# Swapping side chains on a minibinder for an enoyl-CoA hydratase/isomerase family protein

The target is a putative enoyl-CoA hydratase/isomerase family protein from Actinomycetes.

Target sequence: MPSFTTRAARLDDAEELAAVHTKSWQETYTGLFPEQAWSEESRLRREAMWNELLTDNDTTTVVAEIESHIIGFAHAEHSREEPSLPAEELKMIYVLSSAHGTGAGQALIDAVLGGAAATVWVLKQNPRARAFYAKNRFMYDGTVREMDFNPNIRELRLVRR

Starting binder: MEEVLEELKKLAERLEELLEKNGFKISPLITPSIPRGAAYFIFFDFVPKEMRKIIEKYAEKMEKEGYKVKIQYIGDHPPMIIIVRFSKKS

Backbone model:
């Protein structure tokens, strides 16, 4: 199997990040969200988002590559708006399905957070993601938010210290 | 109830039109909810800062016109979603 490497994202990664982000959404949410969520228009909006985020000093983005192609990424943000919580929040972590089982997800979370305390939100009904976060010392802190149009869908806040 | 839901759905459709007029080519899910007496505008994608300003300004205008408008931003992880709920004030 080809090995991956990780590195900090660069501004000129924005187009490839948008493509990987859009494809990972399609892989993850087909059947749950409308097809427009991975349309060409959506990819272009994500490219604009990545151009903004990659210049933001309060964020950190790392990528995983195989043979100079991005196969996954993680994005964390730094904020001090909630002093009782860790300042770092893991906002996004995606690995293309072709790279599942390679250890890329673990390498990405390690590279983006290091040993830092952090928060993350996870779907209650996503046991694979919950197990991944538990392995990474994240624990449910008792906080839940519900999706308004579908209150059976809930997100749990997890914290690692 | 059906007439109210159609009225609320039109508010969501006008928001879509407003966003398109401002250069945002989008395909939101617009759906009524009979149990909640509400209509929803749901967009399963990144919402740029300028688009958020337009949505918030529209919500303020609709509240002045007698509607209740609730905006929820969900899921920096997993997916980024904006939900705009339109209902009548009780």
């Amino acid at each position: 199997m080809p090995s991956f490497t990780t590195r900090a994202a660069r501004l000129d990664d924005a187009e490839e990040l948008a493509a990987v982000h859009t494809k990972s959404w399609q892989e993850t949410y087909t059947g749950l969200f409308p097809e427009q969520a991975w349309s060409e228009e959506s990819r272009l909006r994500r490219e604009a988002m990545w151009n903004e985020l990659l210049t933001d000093n309060d964020t950190t983005t790392v990528v995983a590559e195989i043979e100079s192609h991005i196969i996954g990424f993680a994005h964390a943000e730094h904020s001090r708006e909630e002093p009782s919580l860790p300042a770092e929040e893991l906002k996004m972590i995606y690995v293309l399905s072709s790279a599942h089982g390679t250890g890329a997800g673990q390498a990405l979370i390690d590279a983006v957070l290091g040993g830092a305390a952090a928060t993350v939100w996870v779907l209650k009904q996503n046991p694979r993601a919950r197990a991944f976060y538990a392995k990474n010392r994240f624990m449910y802190d008792g906080t839940v938010r519900e999706m308004d149009f579908n209150p059976n869908i809930r997100e749990l806040r997890l914290v690692r210290r | 109830m059906e007439e109210v839901l159609e009225e609320l759905k039109k508010l969501a459709e006008r928001l879509e039109e407003l966003l398109e007029k401002n250069g945002f080519k989008i395909s939101p899910l617009i759906t009524p909810s009979i149990p909640r007496g509400a209509a929803y505008f749901i967009f399963f994608d990144f919402v740029p800062k300028e688009m958020r300003k337009i949505i918030e300004k529209y919500a303020e205008k609709m509240e002045k016109e007698g509607y209740k408008v609730k905006i929820q931003y969900i899921g920096d992880h997993p997916p980024m979603i904006i939900i705009v709920r339109f209902s009548k004030k009780s």

Every structure and every effect on binding here comes from computation, not experiment.

## Round 1: Y40E, D45N and I81L

The model says Y40E, D45N and I81L weaken the starting interface. Beforehand, binder Tyr40 lies against target Asp148 and Phe149, binder Ile81 meets target Phe33, and binder Asp45 forms salt bridges with target Arg45 and Arg46. The variant cannot be placed reliably, but Glu40 may be repelled by target Asp148. The starting binder remains the working design.

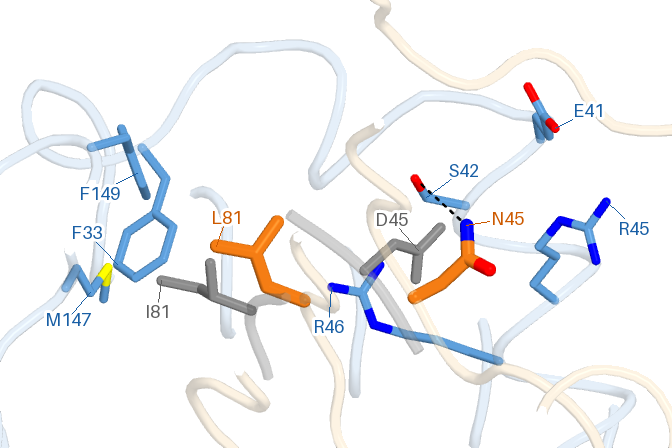
D45N and I81L near target Phe33, Arg45 and Arg46, with old side chains gray, new ones orange and target residues blue. Each close-up shows one of several predicted models, with close polar atoms joined by dashes; the text follows the consensus of the predictions, so the two can differ.

## Round 2: I42E and P79I

If we introduce I42E and P79I, we see looser predicted binding. Ile42, on the binder's second strand, touches target Phe149, while the binder's loop residue Pro79 has no stable partner. The new pose is uncertain, though a charge beside that hydrophobic ring is a plausible liability. Neither swap stays.

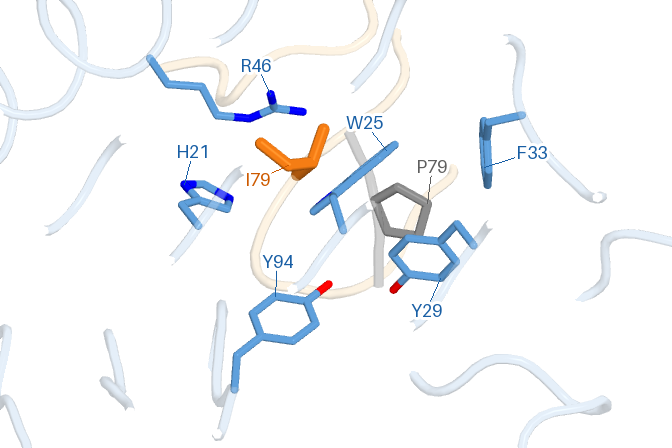
P79I with target His21, Trp25 and Tyr94.

## Round 3: F43E, Q72Y and H77Y

Our model estimates that F43E, Q72Y and H77Y diminish binding. Binder Phe43 and His77 rest against target Arg45 and Lys91, respectively, and binder Gln72 hydrogen-bonds to the target backbone at Glu146 and Asp148. Tyrosine may not reproduce that amide's geometry, but there is no dependable pose to check. We discard the variant.

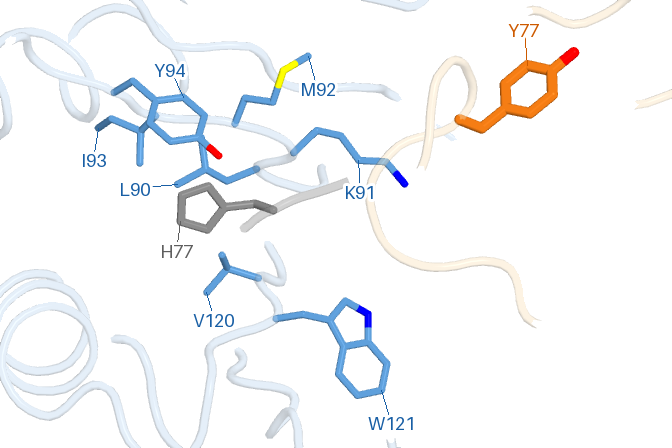
H77Y overlaid on the earlier pose, near target Lys91 and Met92.

## Round 4: F43Q, F44L and M80Y

Comparing F43Q, F44L and M80Y with the working design, the predicted advantage goes to the working design. The binder gives up Phe43's ring beside target Arg45 and Phe44's beside target Phe33 and Pro34. Binder Met80 only grazes target Trp25 and Met49. Lost aromatic packing could be responsible, although the variant's placement is unresolved.

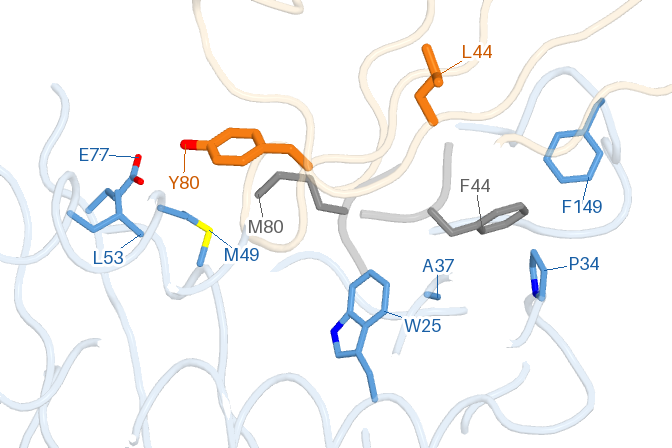
F44L and M80Y overlaid on the earlier pose, near target Trp25, Pro34 and Met49.

## Round 5: F43Y and P79Y

The predicted effect of F43Y and P79Y on binding is a reduction. One swap adds a hydroxyl to the ring beside target Arg45, and the other enlarges a binder loop residue that has no regular contact. With no trustworthy new pose, the contacts leave the loss unexplained. Both are dropped.

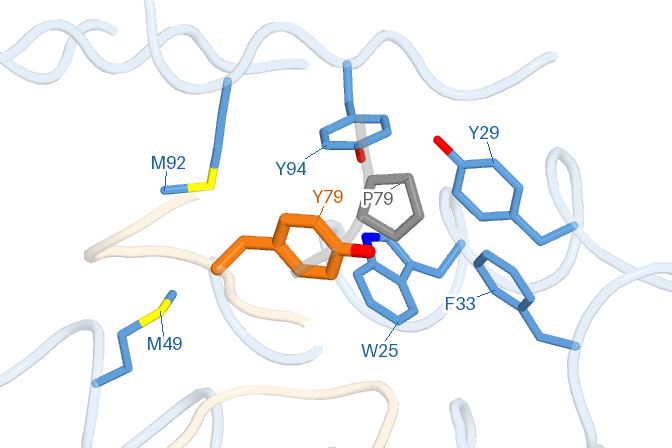
P79Y overlaid on the earlier pose, near target Trp25, Tyr29 and Tyr94.

## Round 6: Y40R, I42Y and Q72K

The model says Y40R, I42Y and Q72K weaken the interface. All three original strand residues face the target stretch from Glu146 to Phe149. Positive charges might seem suited to its acidic residues, yet no clear pose emerges, suggesting that shape and hydrogen-bond geometry also matter. The working design stands.

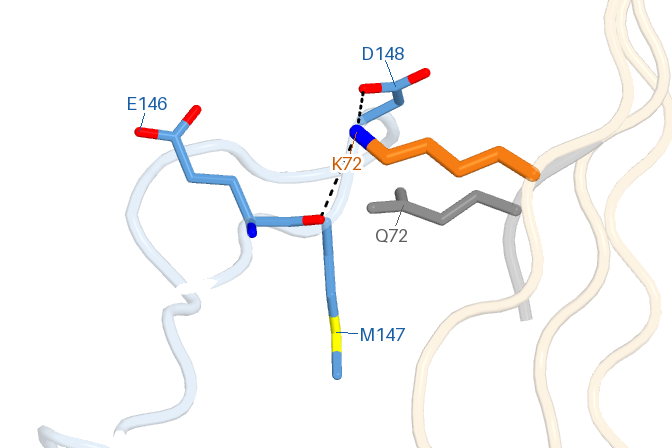
Q72K with target Glu146, Met147 and Asp148.

## Round 7: L29F, D45G and P78Y

Introduce L29F, D45G and P78Y, and we see much tighter predicted binding. Two previously idle binder positions engage. Phe29, on the first strand, meets target Pro34 and Gln36, while the loop's Tyr78 lies against target Leu53 and hydrogen-bonds to target Asp56.

Binder Gly45 gives up the aspartate's salt bridges, so those are dispensable in this combination. The added rings probably outweigh the loss, or glycine may let the loop settle differently, but no swap is tested alone. All three enter the working design.

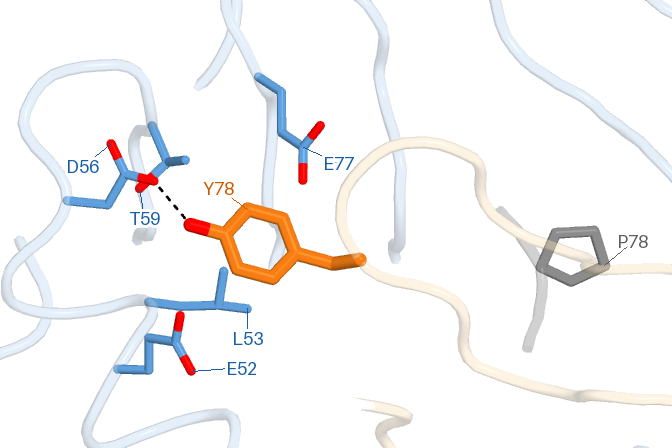
P78Y near target Leu53 and Asp56, with the old binder overlaid on the new pose.

## Round 8: F29V, F44L and I83V

Our model estimates that F29V, F44L and I83V greatly diminish binding. Binder Val29 merely brushes target Gln36, and binder Leu44 loses target Trp25, Phe33 and Pro34. On the binder's fourth strand, Val83 no longer reaches target Met147 and Phe149. Each side chain shrinks, probably leaving hydrophobic surface poorly covered. We keep none.

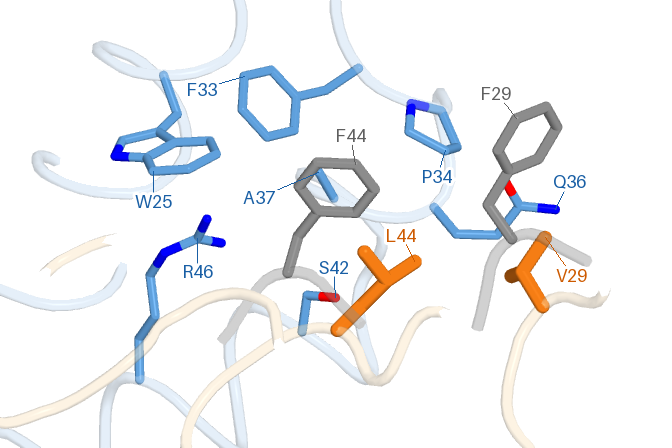
F44L and F29V with target Trp25, Phe33, Pro34 and Gln36.

## Round 9: F46I and Q72H

Set F46I and Q72H against the working design, and the working design has a large predicted advantage. The binder's loop residue Phe46 contacts target Met49 and Glu52, and binder Gln72 still bonds to the target backbone. The replacements may lack the necessary reach or geometry, though their modelled positions are unreliable.

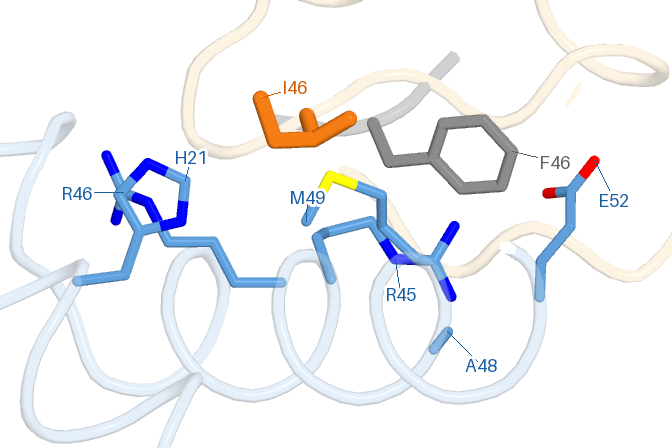
F46I with target Arg45, Met49 and Glu52.

## Round 10: I26R, F44Y and Y78F

The computed effect of I26R, F44Y and Y78F on binding is a large reduction. Binder Ile26 only skims target Glu41 and Arg45. The other swaps remove the hydroxyl that bonds to target Asp56 and add one to a ring near target Trp25 and Phe33. Either could hurt, but the pose is too uncertain to say. All are set aside.

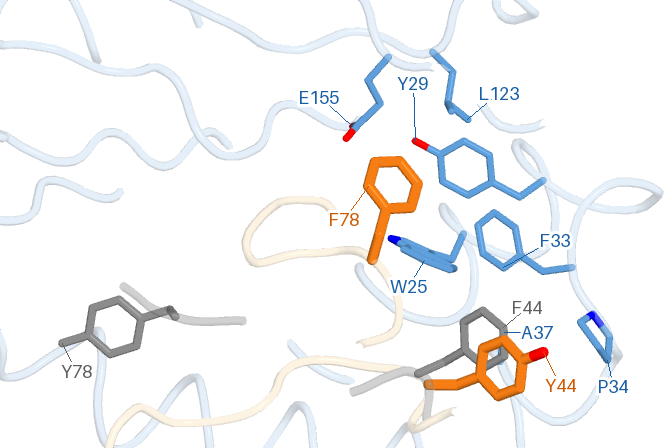
F44Y and Y78F with target Trp25, Phe33 and Pro34.

## Round 11: I42V and H77R

The model says I42V and H77R strengthen the interface. Binder Val42 preserves the contact with target Phe149. Where binder His77 hardly reaches target Glu77 and Lys91, the arginine forms salt bridges with target Asp56 and Asp58 and lies along target Glu77. A long, positive side chain suits this acidic patch and is the likelier contributor. Both swaps carry forward.

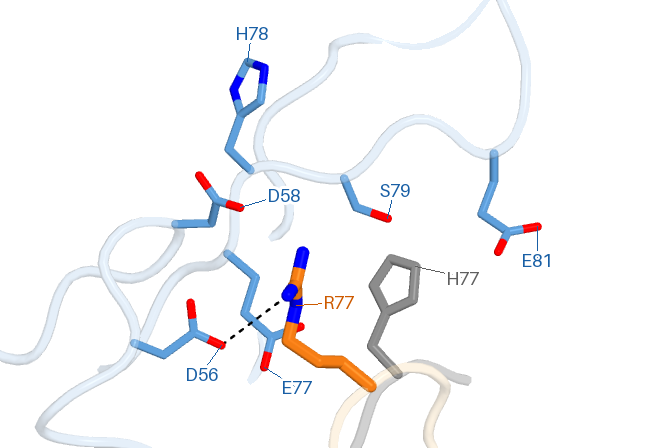
H77R with target Asp56, Asp58 and Glu77.

## Round 12: I26K and K70I

With I26K and K70I, we see looser predicted binding. Binder Lys26 stays peripheral, near target Glu41 and Arg45, while binder Ile70 loses the lysine's light contact with target Asp148. Binder Phe44 also loses target Trp25 and its backbone hydrogen bond to target Ser42, so the cost may be partly indirect. Neither swap is kept.

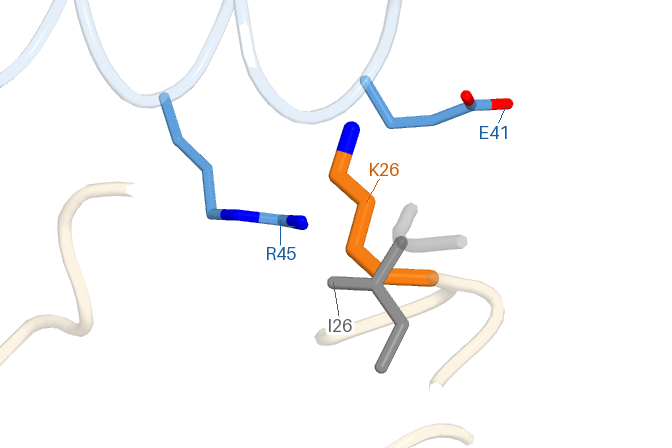
I26K with target Glu41 and Arg45.

## Round 13: R77W and Y78V

Our model estimates that R77W and Y78V sharply diminish binding. The binder loop loses its salt bridges and hydrogen bond around target Asp56. The pose shifts, bringing binder Trp77 against target Trp25 and Met147, and binder Val78 against target Met92. These hydrophobic contacts apparently cannot replace the polar anchor, so we keep the working design.

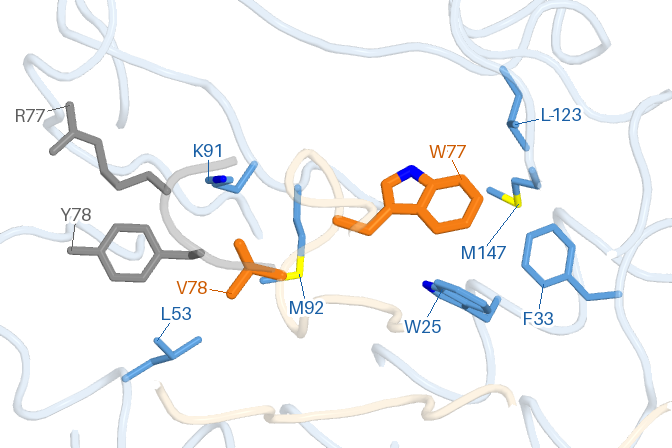
R77W and Y78V near target Trp25, Met92 and Met147, with the old binder overlaid on the new pose.

## Round 14: L5P, F44L and R77H

Weighing L5P, F44L and R77H against the working design, the prediction strongly favors the working design. Binder Leu44 again loses target Trp25, Phe33 and Pro34, and binder His77 touches target Glu77 without the salt bridges. Binder position 5 makes no lasting contact either way, but proline could disrupt its helix.

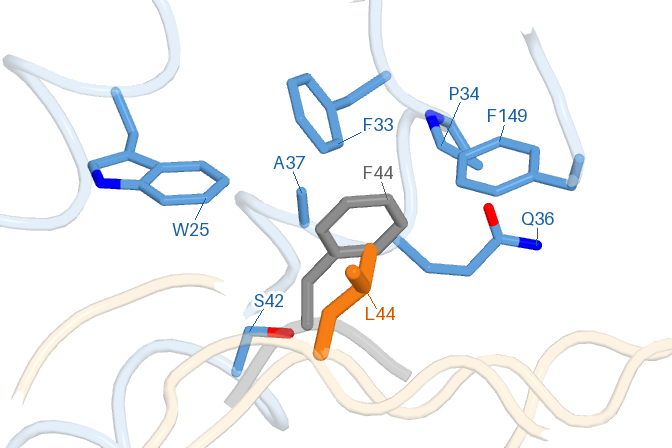
F44L with target Trp25, Phe33, Pro34 and Ala37.

## Round 15: M1S, F46W and M80E

The predicted effect of M1S, F46W and M80E on binding is an improvement. Binder Trp46 meets the same target residues as the phenylalanine (Arg45, Ala48, Met49 and Glu52), perhaps covering them more fully. Binder Glu80 keeps the contact with target Met49 and hydrogen-bonds to target His21, which methionine simply rests against. Binder position 1 stays off the interface. We adopt all three, without knowing how the credit divides.

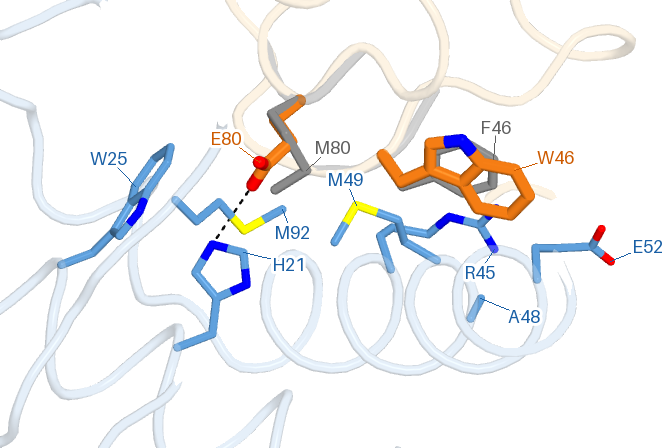
F46W and M80E with target His21, Arg45, Met49 and Glu52.

## Round 16: S27D and Y40F

The model says S27D and Y40F leave binding about unchanged. Binder Asp27 adds contacts with target Gln36 and Ser39 but puts a negative charge beside target Glu41. Binder Phe40 loses its hydrogen bonds to target Asp148 while still lying against that residue and Phe149. The hydroxyl may be dispensable, or gains and losses may cancel. Neither swap is adopted.

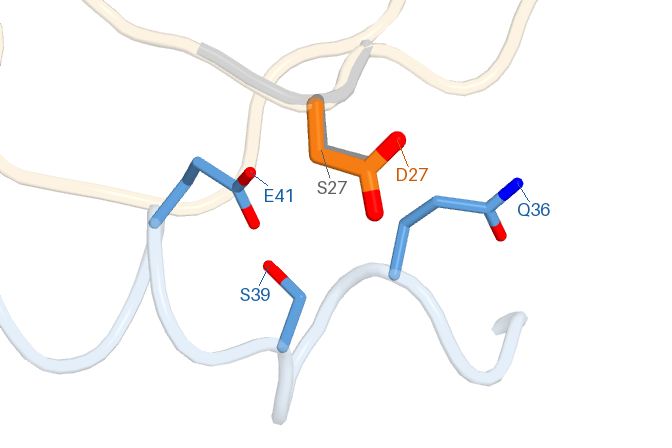
S27D with target Gln36, Ser39 and Glu41.

## The final design

The best design comes from round 15. It carries M1S, L29F, I42V, D45G, F46W, H77R, P78Y and M80E, and is predicted to bind far better than the start, with a confidently modelled interface.

Final binder: SEEVLEELKKLAERLEELLEKNGFKISPFITPSIPRGAAYFVFFGWVPKEMRKIIEKYAEKMEKEGYKVKIQYIGDRYPEIIIVRFSKKS

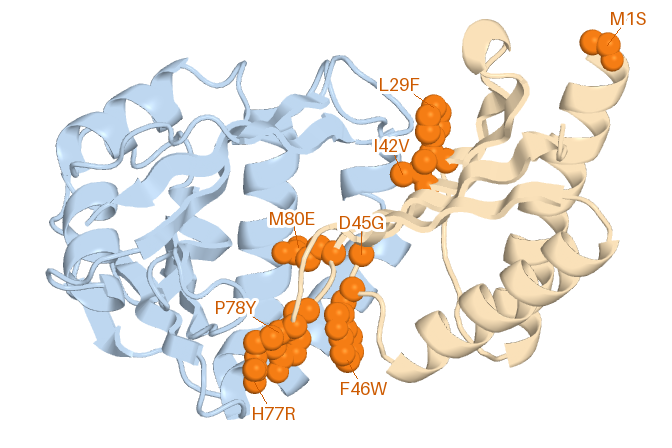
The final complex, with the target pale blue, the binder pale orange and side chains that differ from the start as orange spheres.

## What this target wants

The predictions favor broad aromatic contacts: binder Phe44 against target Trp25, Phe33 and Pro34, binder Phe29 nearby, and binder Trp46 on the target helix around Met49. Around target Met147 and Phe149, they favor a ring at binder position 40 and aliphatic side chains at 42, 74, 81 and 83.

They also favor well-placed polar groups. Binder Arg77 and Tyr78 engage the acidic patch around target Asp56, binder Glu80 bonds to target His21, and binder Gln72 bonds to the target backbone. Binder Arg36, Lys70 and Arg85 complement target Asp148.

Disfavored variants replace binder Phe44 with leucine or tyrosine, replace binder Gln72, put charges at binder positions 40 or 42, or strip the polar groups from binder positions 77 and 78. Because every round combines swaps, these position-by-position preferences remain inferences.